# Tuning a two-helix minibinder against a Rhizobium meliloti regulator

The starting design is a 63-residue minibinder with a short leading loop and two helices. It rests against a largely helical surface of its target, a helix-turn-helix transcriptional regulator from Rhizobium meliloti.

Target sequence: MRAFAQQGSTPKRGWLAAVFDRNLALAIEAMHAKAQIAWTVDELAKKAGMSRSAFAARFKVVVGQTPVAYLTEWRIHQAARLIERNADRLSVIARSIGYQSEAAFTKAFTKVMGIVPSEYRKRVSDTYGGSAAGVIAEMREAA

Starting binder: SNYDLDFESQERLEVFIWAAGQKLRRELKKAKKSGDEKKLEEVRKMIREFLEVVEEQEKRLSS

Here is the predicted structure of the unmutated complex.
């Protein structure tokens, strides 16, 4: 069935609605609310009201990455915000977002951010990244 | 419904902004790496659509 989005603006918004459809939004919101939880794909699929295989496939196609990779990026961007806000030890920050060791955290952070956490701490007061305001500012520059 | 880009709260809008933003970051990185200017312009169009939705929803939530 085709949507009859009248001649307004609707076709140009389809990808946005798909990224945050009802089912996927439930899983995304769960990860955002409790990033430190060791979410499995099965648990996220249950949140979305979908079978595991349907959820994994649809999340990858629509969101553009696996649920596990999405959670990793969310965790790391939250860690970057924590590094910017305070001087807590990196091991404390790592545990607060769900990493069991600073080594695992450093590897994930470097993969996502392109630099190690200690270098990040030295370099930035950066409003982009883990906040909605930061995302908006970044996108305005890239438009 | 909130899943149709009408958000009930600023909190849910912010989750949407970050989720859509991550997709845009990835698409922009791919387009830049490809060197394909047509792909890059397609991503810029997606970004403008995203910014329009964000502006509309922020106004709606503030009214």
């Amino acid at each position: 069935m085709r949507a009859f989005a009248q001649q307004g603006s609707t076709p140009k918004r389809g990808w946005l609605a798909a990224v945050f459809d009802r089912n996927l939004a439930l899983a995304i919101e769960a990860m955002h609310a409790k990033a430190q939880i060791a979410w499995t794909v099965d648990e996220l699929a249950k949140k979305a009201g979908m079978s595991r295989s349907a959820f994994a496939a649809r999340f990858k196609v629509v969101v553009g990455q696996t649920p596990v990779a999405y959670l990793t990026e969310w965790r790391i961007h939250q860690a970057a915000r924590l590094i910017e806000r305070n001087a807590d030890r990196l091991s404390v920050i790592a545990r607060s977002i769900g990493y069991q060791s600073e080594a695992a955290f450093t590897k994930a952070f470097t993969k996502v951010m392109g630099i190690v956490p200690s270098e990040y701490r030295k370099r930035v007061s950066d409003t982009y990244g883990g906040s909605a305001a930061g995302v908006i500012a970044e996108m305005r520059e890239a438009a | 419904s909130n899943y149709d880009l009408d958000f009930e709260s600023q909190e849910r809008l912010e989750v949407f902004i970050w989720a859509a933003g991550q997709k845009l970051r990835r698409e922009l990185k791919k387009a830049k790496k490809s060197g394909d200017e047509k792909k890059l312009e397609e991503v810029r169009k997606m970004i403008r659509e995203f910014l329009e939705v964000v502006e509309e929803q922020e106004k709606r939530l503030s009214s």

The binder's first helix runs past target F20, H32 and Y70, with binder W18 lying among several aromatic side chains. Its second helix covers target W15, L16 and M139. All structures and binding changes here are computed, not measured in the lab.

Each step mutates the baseline, meaning the best design so far. Mutations always refer to the binder.

## 1. G21K

Binder G21, in the first helix, only grazes target V135 and M139. What effect should G21K have on binding?

It is expected to enhance binding, and it becomes the baseline. K21 packs against target V135, while binder Q22 gains contact with target Y70 and binder K23 with target V61 and V62, although a few other contacts lapse. Lysine's hydrocarbon stem probably covers surface that glycine leaves bare, and lysine also suits a helix better.

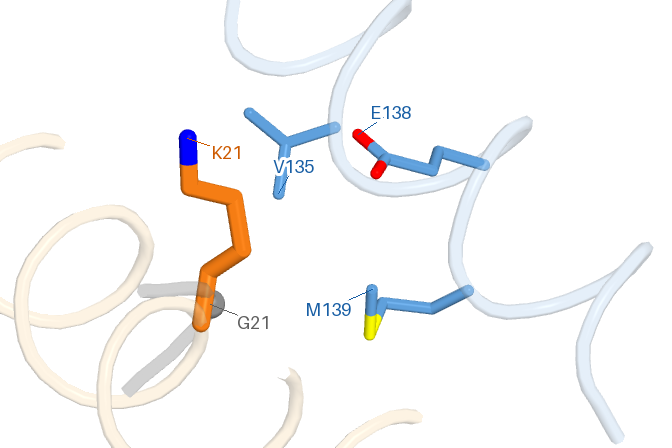
G21K near target V135, E138 and M139, with the old side chain gray, the new one orange and target residues blue. These views use one predicted model apiece and draw its polar contacts as dashes; the description keeps to bonds found in a majority of the models.

## 2. R12K/F16T

In the first helix, binder R12 forms a salt bridge with target E29, and binder F16 packs against target L16 and F20. What happens to affinity with R12K/F16T?

Predicted affinity falls sharply, so the baseline stays. K12 keeps the salt bridge, but T16 touches only target F20. The pose shifts, and binder F7 and V15 lose their hold on F20. Replacing a large aromatic ring with a small polar group may undermine this hydrophobic cluster, though neither mutation is tested alone.

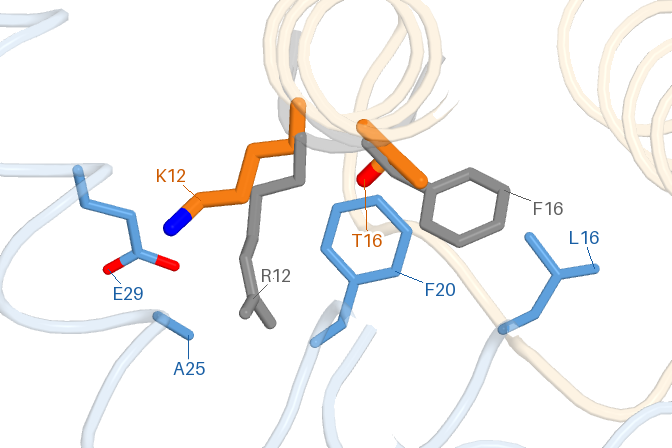
R12K/F16T with target L16, F20, A25 and E29.

## 3. M46H

Binder M46, in the second helix, lies against target W15. Is M46H favourable or unfavourable for binding?

It is predicted to be unfavourable and is dropped. H46 still touches W15, but contacts in the first helix slip, including binder A19 with target I28 and binder Q22 with target Y70. A flexible, nonpolar methionine may fit the tryptophan better than a polar ring does.

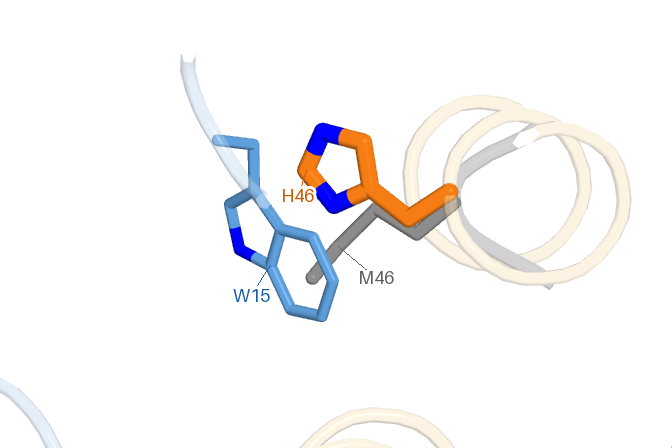
M46H beside target W15.

## 4. L5F/F7M

In the leading loop, binder L5 touches target L16 and A17, and binder F7 touches target F20. How should L5F/F7M affect binding?

The pair is expected to diminish binding and is not kept. Neither new residue holds a steady target contact, and the pose shifts, bringing the first helix against target M1 and F4. Both replacements are hydrophobic, which suggests that shape matters in this loop as well as oiliness.

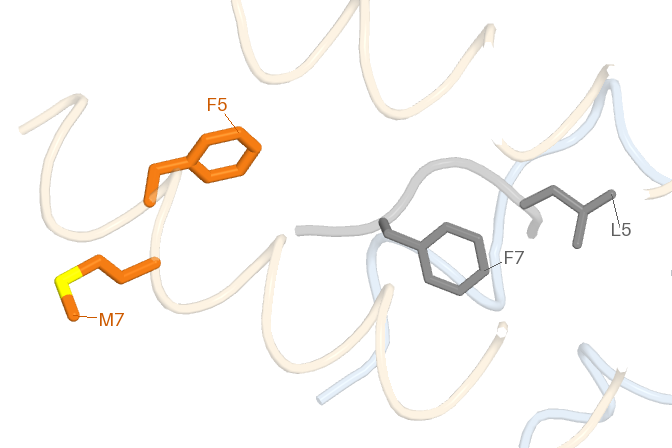
L5F/F7M, with the old binder laid onto the new pose and no target residue close enough to draw.

## 5. M46E

The baseline still has binder M46 against target W15. Where does affinity go with M46E?

Modelled affinity falls, and methionine stays. E46 reaches W15, but binder E49 loses its hydrogen bond to that residue, and binder A19 and Q22 lose the same packing as in step 3. Since histidine and glutamate both keep the contact yet fare worse, the likely preference is for a nonpolar neighbour to the tryptophan.

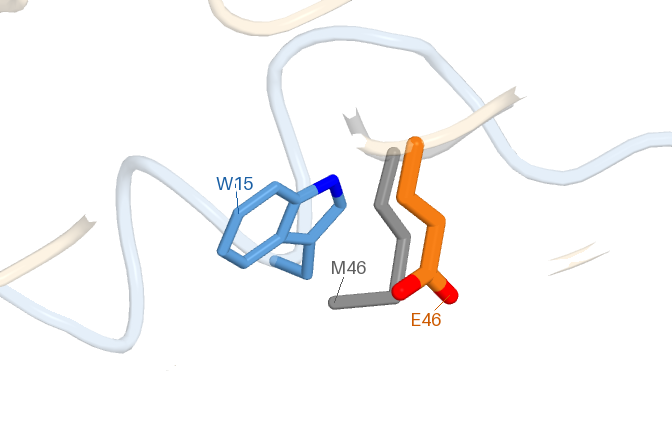
M46E beside target W15.

## 6. R26Q/K45Q

Binder R26, in the first helix, packs against the target loop at G64 and Q65, hydrogen-bonds to the G64 backbone and forms a salt bridge with target E73. Binder K45, in the second helix, has no steady target contact. Is R26Q/K45Q a favourable change?

The prediction is favourable, and both mutations join the baseline. Q26 keeps only the packing on G64, Q45 stays clear of the target, and binder R12 gains contact with target F20. These contacts do not readily explain the gain, but the arginine's salt bridge appears dispensable.

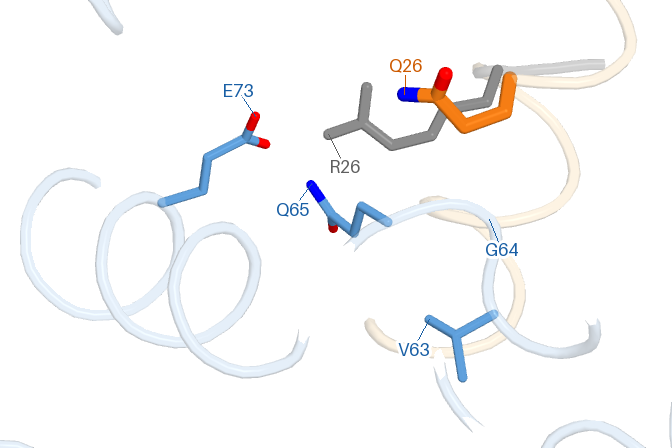
R26Q with target V63, G64, Q65 and E73.

## 7. R12E

Binder R12 now packs against target F20 and E29 and pairs with the charge of E29. What should R12E do to binding?

It is expected to weaken binding, so arginine is retained. E12 makes no steady target contact. Reversing the charge probably turns attraction to E29 into repulsion, and the packing on F20 goes too.

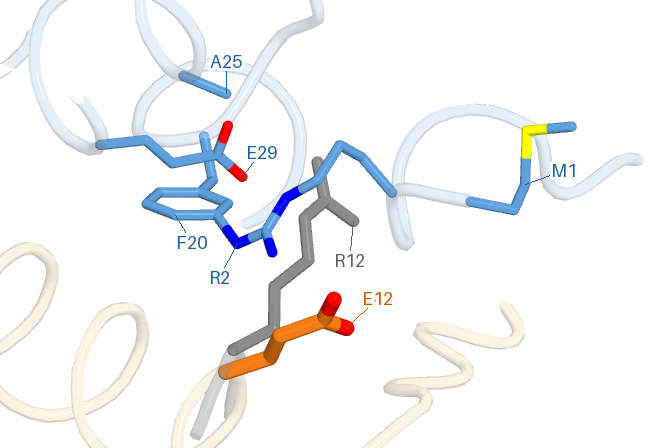
R12E with target M1, R2, F20, A25 and E29.

## 8. E49Q

Binder E49, in the second helix, packs against target K12 and hydrogen-bonds to target W15. How does affinity respond to E49Q?

Predicted affinity holds about steady, and the baseline is unchanged. Q49 keeps both interactions, adds a hydrogen bond to the backbone of target K12 and touches target R13. The negative charge seems unnecessary here, and the extra contacts bring no clear benefit.

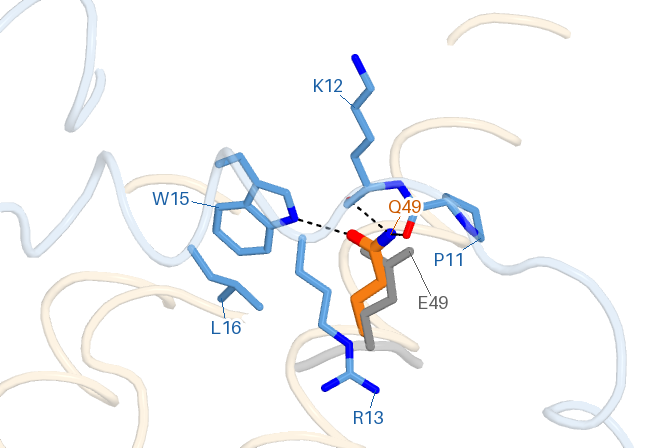
E49Q with target P11, K12, R13, W15 and L16.

## 9. V15I/K21G

In the first helix, binder V15 packs against target F20 and H32, and binder K21 against target V135. Does V15I/K21G favour binding?

The pair is computed to be unfavourable and is set aside. I15 adds contact with target E29, while G21 again only brushes target V135 and M139. Given step 1, the return to glycine is a plausible cause. The effect of isoleucine alone remains unknown.

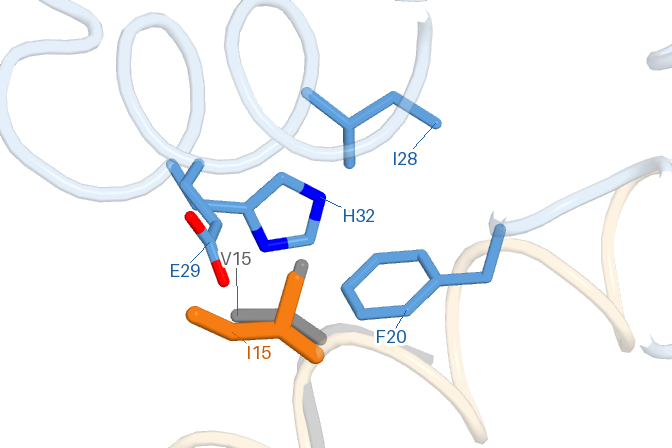
V15I with target F20, I28, E29 and H32.

## 10. K23Q/F50L

Binder K23, in the first helix, lies along target W15, V19, V62 and V63 and hydrogen-bonds to the backbone of target V61. Binder F50, in the second helix, packs against target W15, L16 and M139. What is the likely effect of K23Q/F50L?

Binding is expected to diminish greatly, and neither mutation is kept. L50 retains phenylalanine's partners, but Q23 keeps only W15. The lost reach at position 23 looks the likelier cause, although the smaller leucine could also contribute.

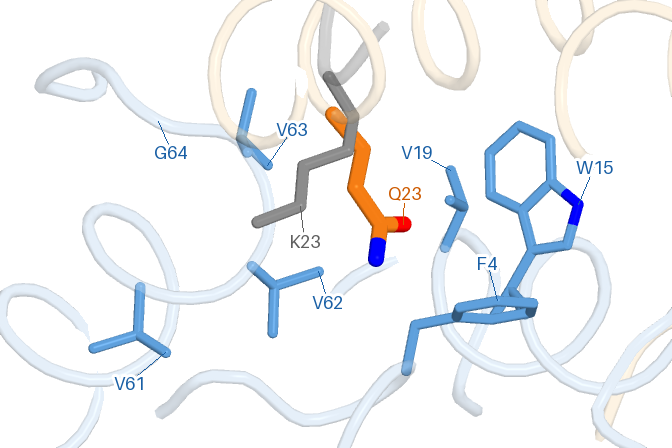
K23Q with target F4, W15, V19 and V61 through G64.

## 11. F7H/E58G

Binder F7 rests on target F20 from the leading loop, while binder E58, late in the second helix, barely reaches target I136. What becomes of affinity with F7H/E58G?

Computed affinity falls, and the baseline stands. Neither new residue contacts the target steadily. Binder R12 and V15 also lose target F20, and binder L5 loses target L16. As in step 4, replacing F7 accompanies a loosening of this cluster, though glycine might also weaken the second helix.

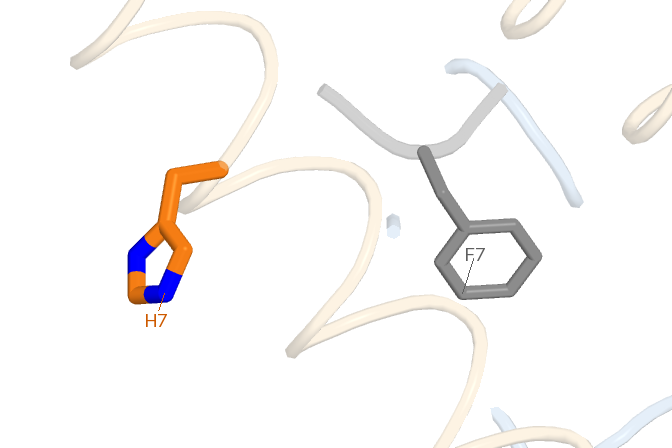
F7H, with the old binder laid onto the new pose and no target residue near enough to show.

## 12. R25K/Q26S

In the first helix, binder R25 forms salt bridges with target E73 and E138, and binder Q26 packs against target G64. Is R25K/Q26S favourable or unfavourable?

It is predicted to be favourable and becomes the baseline. K25 keeps the bridge to E73 but gives up E138. S26 still packs against G64 and also hydrogen-bonds to its backbone. A short polar side chain may suit this close approach to the target loop, but the credit cannot be divided between the mutations.

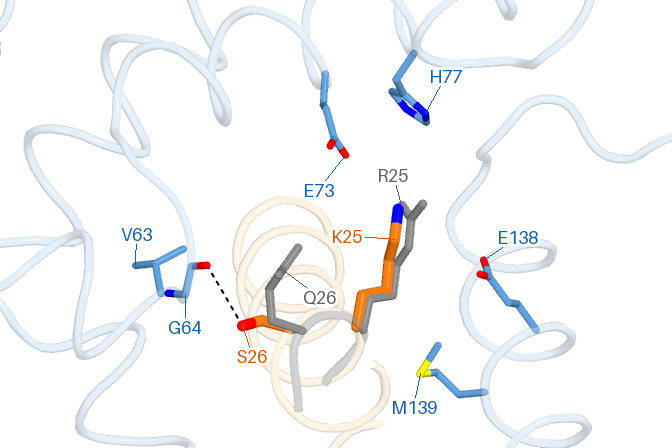
R25K/Q26S with target V63, G64, E73, H77, E138 and M139.

## 13. R12Y/A20F

Binder R12 engages target F20 and E29, and binder A20, further along the first helix, sits against target W15. How should binding change with R12Y/A20F?

Binding is expected to weaken severely, and the pair is discarded. The binder has no reliable modelled placement, so its new contacts cannot be read. Tyrosine cannot form the salt bridge, and phenylalanine may be too large for alanine's space. Either could be responsible.

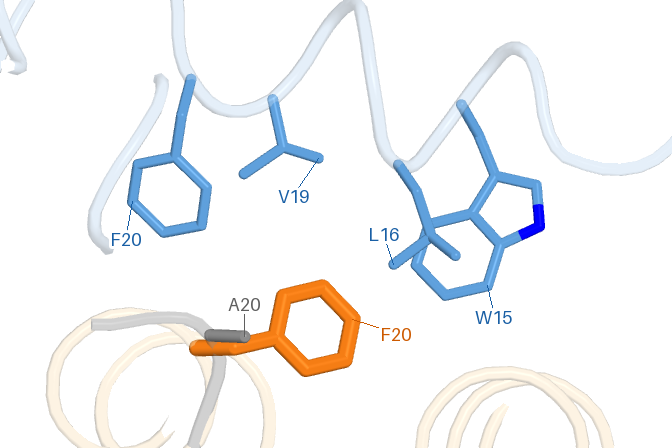
A20F with target W15, L16, V19 and F20.

## 14. E49D

Binder E49 still touches target K12 and hydrogen-bonds to target W15. What happens to affinity with the shorter side chain of E49D?

Modelled affinity stays about level, and the baseline keeps glutamate. D49 only skims target K12, R13 and L16, and the bond to W15 disappears, as does one from binder K23 to the backbone of target V62. Together with step 8, this suggests that the contacts at position 49 contribute little.

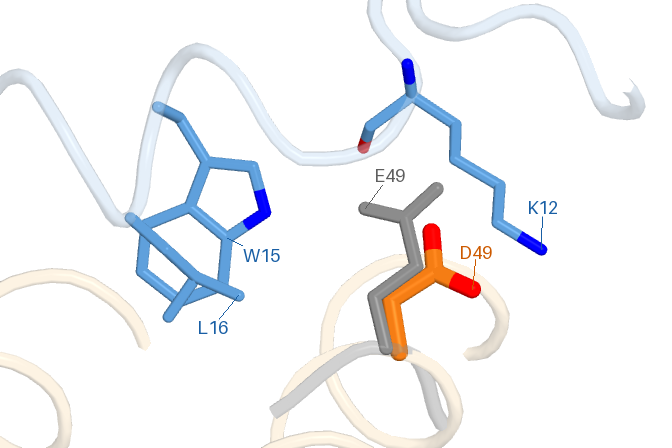
E49D with target K12, W15 and L16.

## 15. L24H

Binder L24, in the first helix, packs against target W15 and M139. Would L24H be favourable for binding?

It is predicted to be strongly unfavourable, so leucine remains. H24 touches the same residues, yet distant contacts vanish: binder Y3 with target A17, binder L5 with target L16, and binder R12 with target F20. A polar ring in this hydrophobic spot probably disturbs how the whole binder sits.

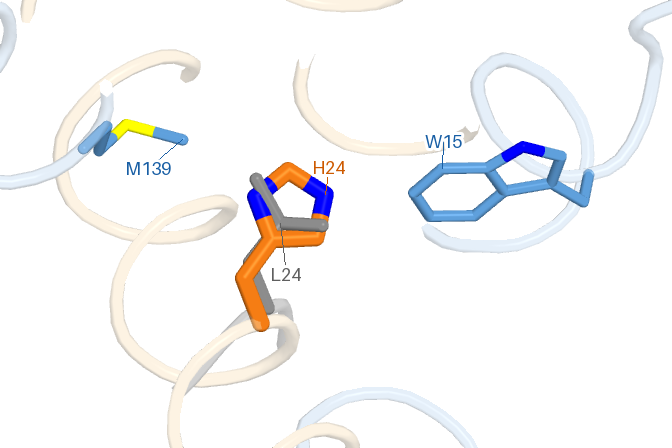
L24H with target W15 and M139.

## 16. K23L

Binder K23 packs against target W15, V19, V62 and V63. It hydrogen-bonds to the backbones of target V61 and V62, and its own backbone bonds to that of target V63. What effect should K23L have?

It is expected to diminish binding greatly and is not adopted. L23 keeps the backbone bond and most of the packing, but loses target V19 and the bonds to V61 and V62. Lysine seems to supply both a long nonpolar stem and a charged tip that reaches backbone oxygens. Neither leucine nor the glutamine of step 10 offers that combination.

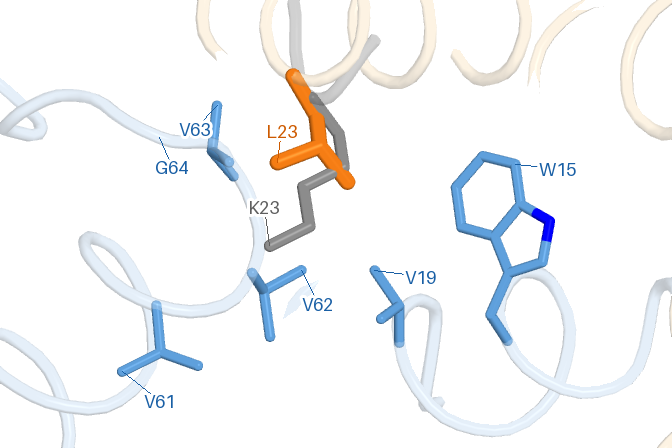
K23L with target W15, V19 and V61 through G64.

## The resulting design

The best design comes from step 12 and carries G21K/R25K/R26S/K45Q relative to the start. It is predicted to bind far better than the starting design, with a confidently modelled interface.

Final binder: SNYDLDFESQERLEVFIWAAKQKLKSELKKAKKSGDEKKLEEVRQMIREFLEVVEEQEKRLSS

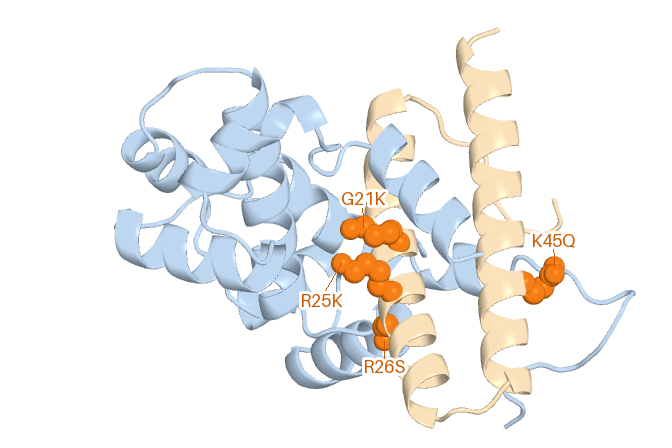
The final complex, with the target pale blue, the binder pale orange and side chains that differ from the start as orange spheres.

## What this target wants

The predictions favour nonpolar cover for target W15 and M139, with leucine at binder position 24 and methionine at 46. They also favour a lysine at 23 reaching the backbone of target V61 and V62. Single mutations at all three positions lower predicted affinity, with the largest losses at 23 and 24.

Around target L16 and F20, the predictions support keeping binder L5, F7 and F16, along with the small A20 beside target W15, though this evidence comes from paired mutations. Binder R12 supplies a positive charge for target E29. Binder W18 sits among target H32, Y70, W74 and H77, but its importance is untested.

The modelled gains come from lysine in place of glycine at binder position 21, and from paired changes that shorten 26 and leave K25 facing target E73. Position 49 tolerates glutamate, glutamine or aspartate.

The predictions argue against polar residues at binder positions 24 and 46, a negative charge at 12, glycine at 21 and a shorter side chain at 23. Keeping a contact is not enough, as the side chain's chemistry must also suit the surface it touches.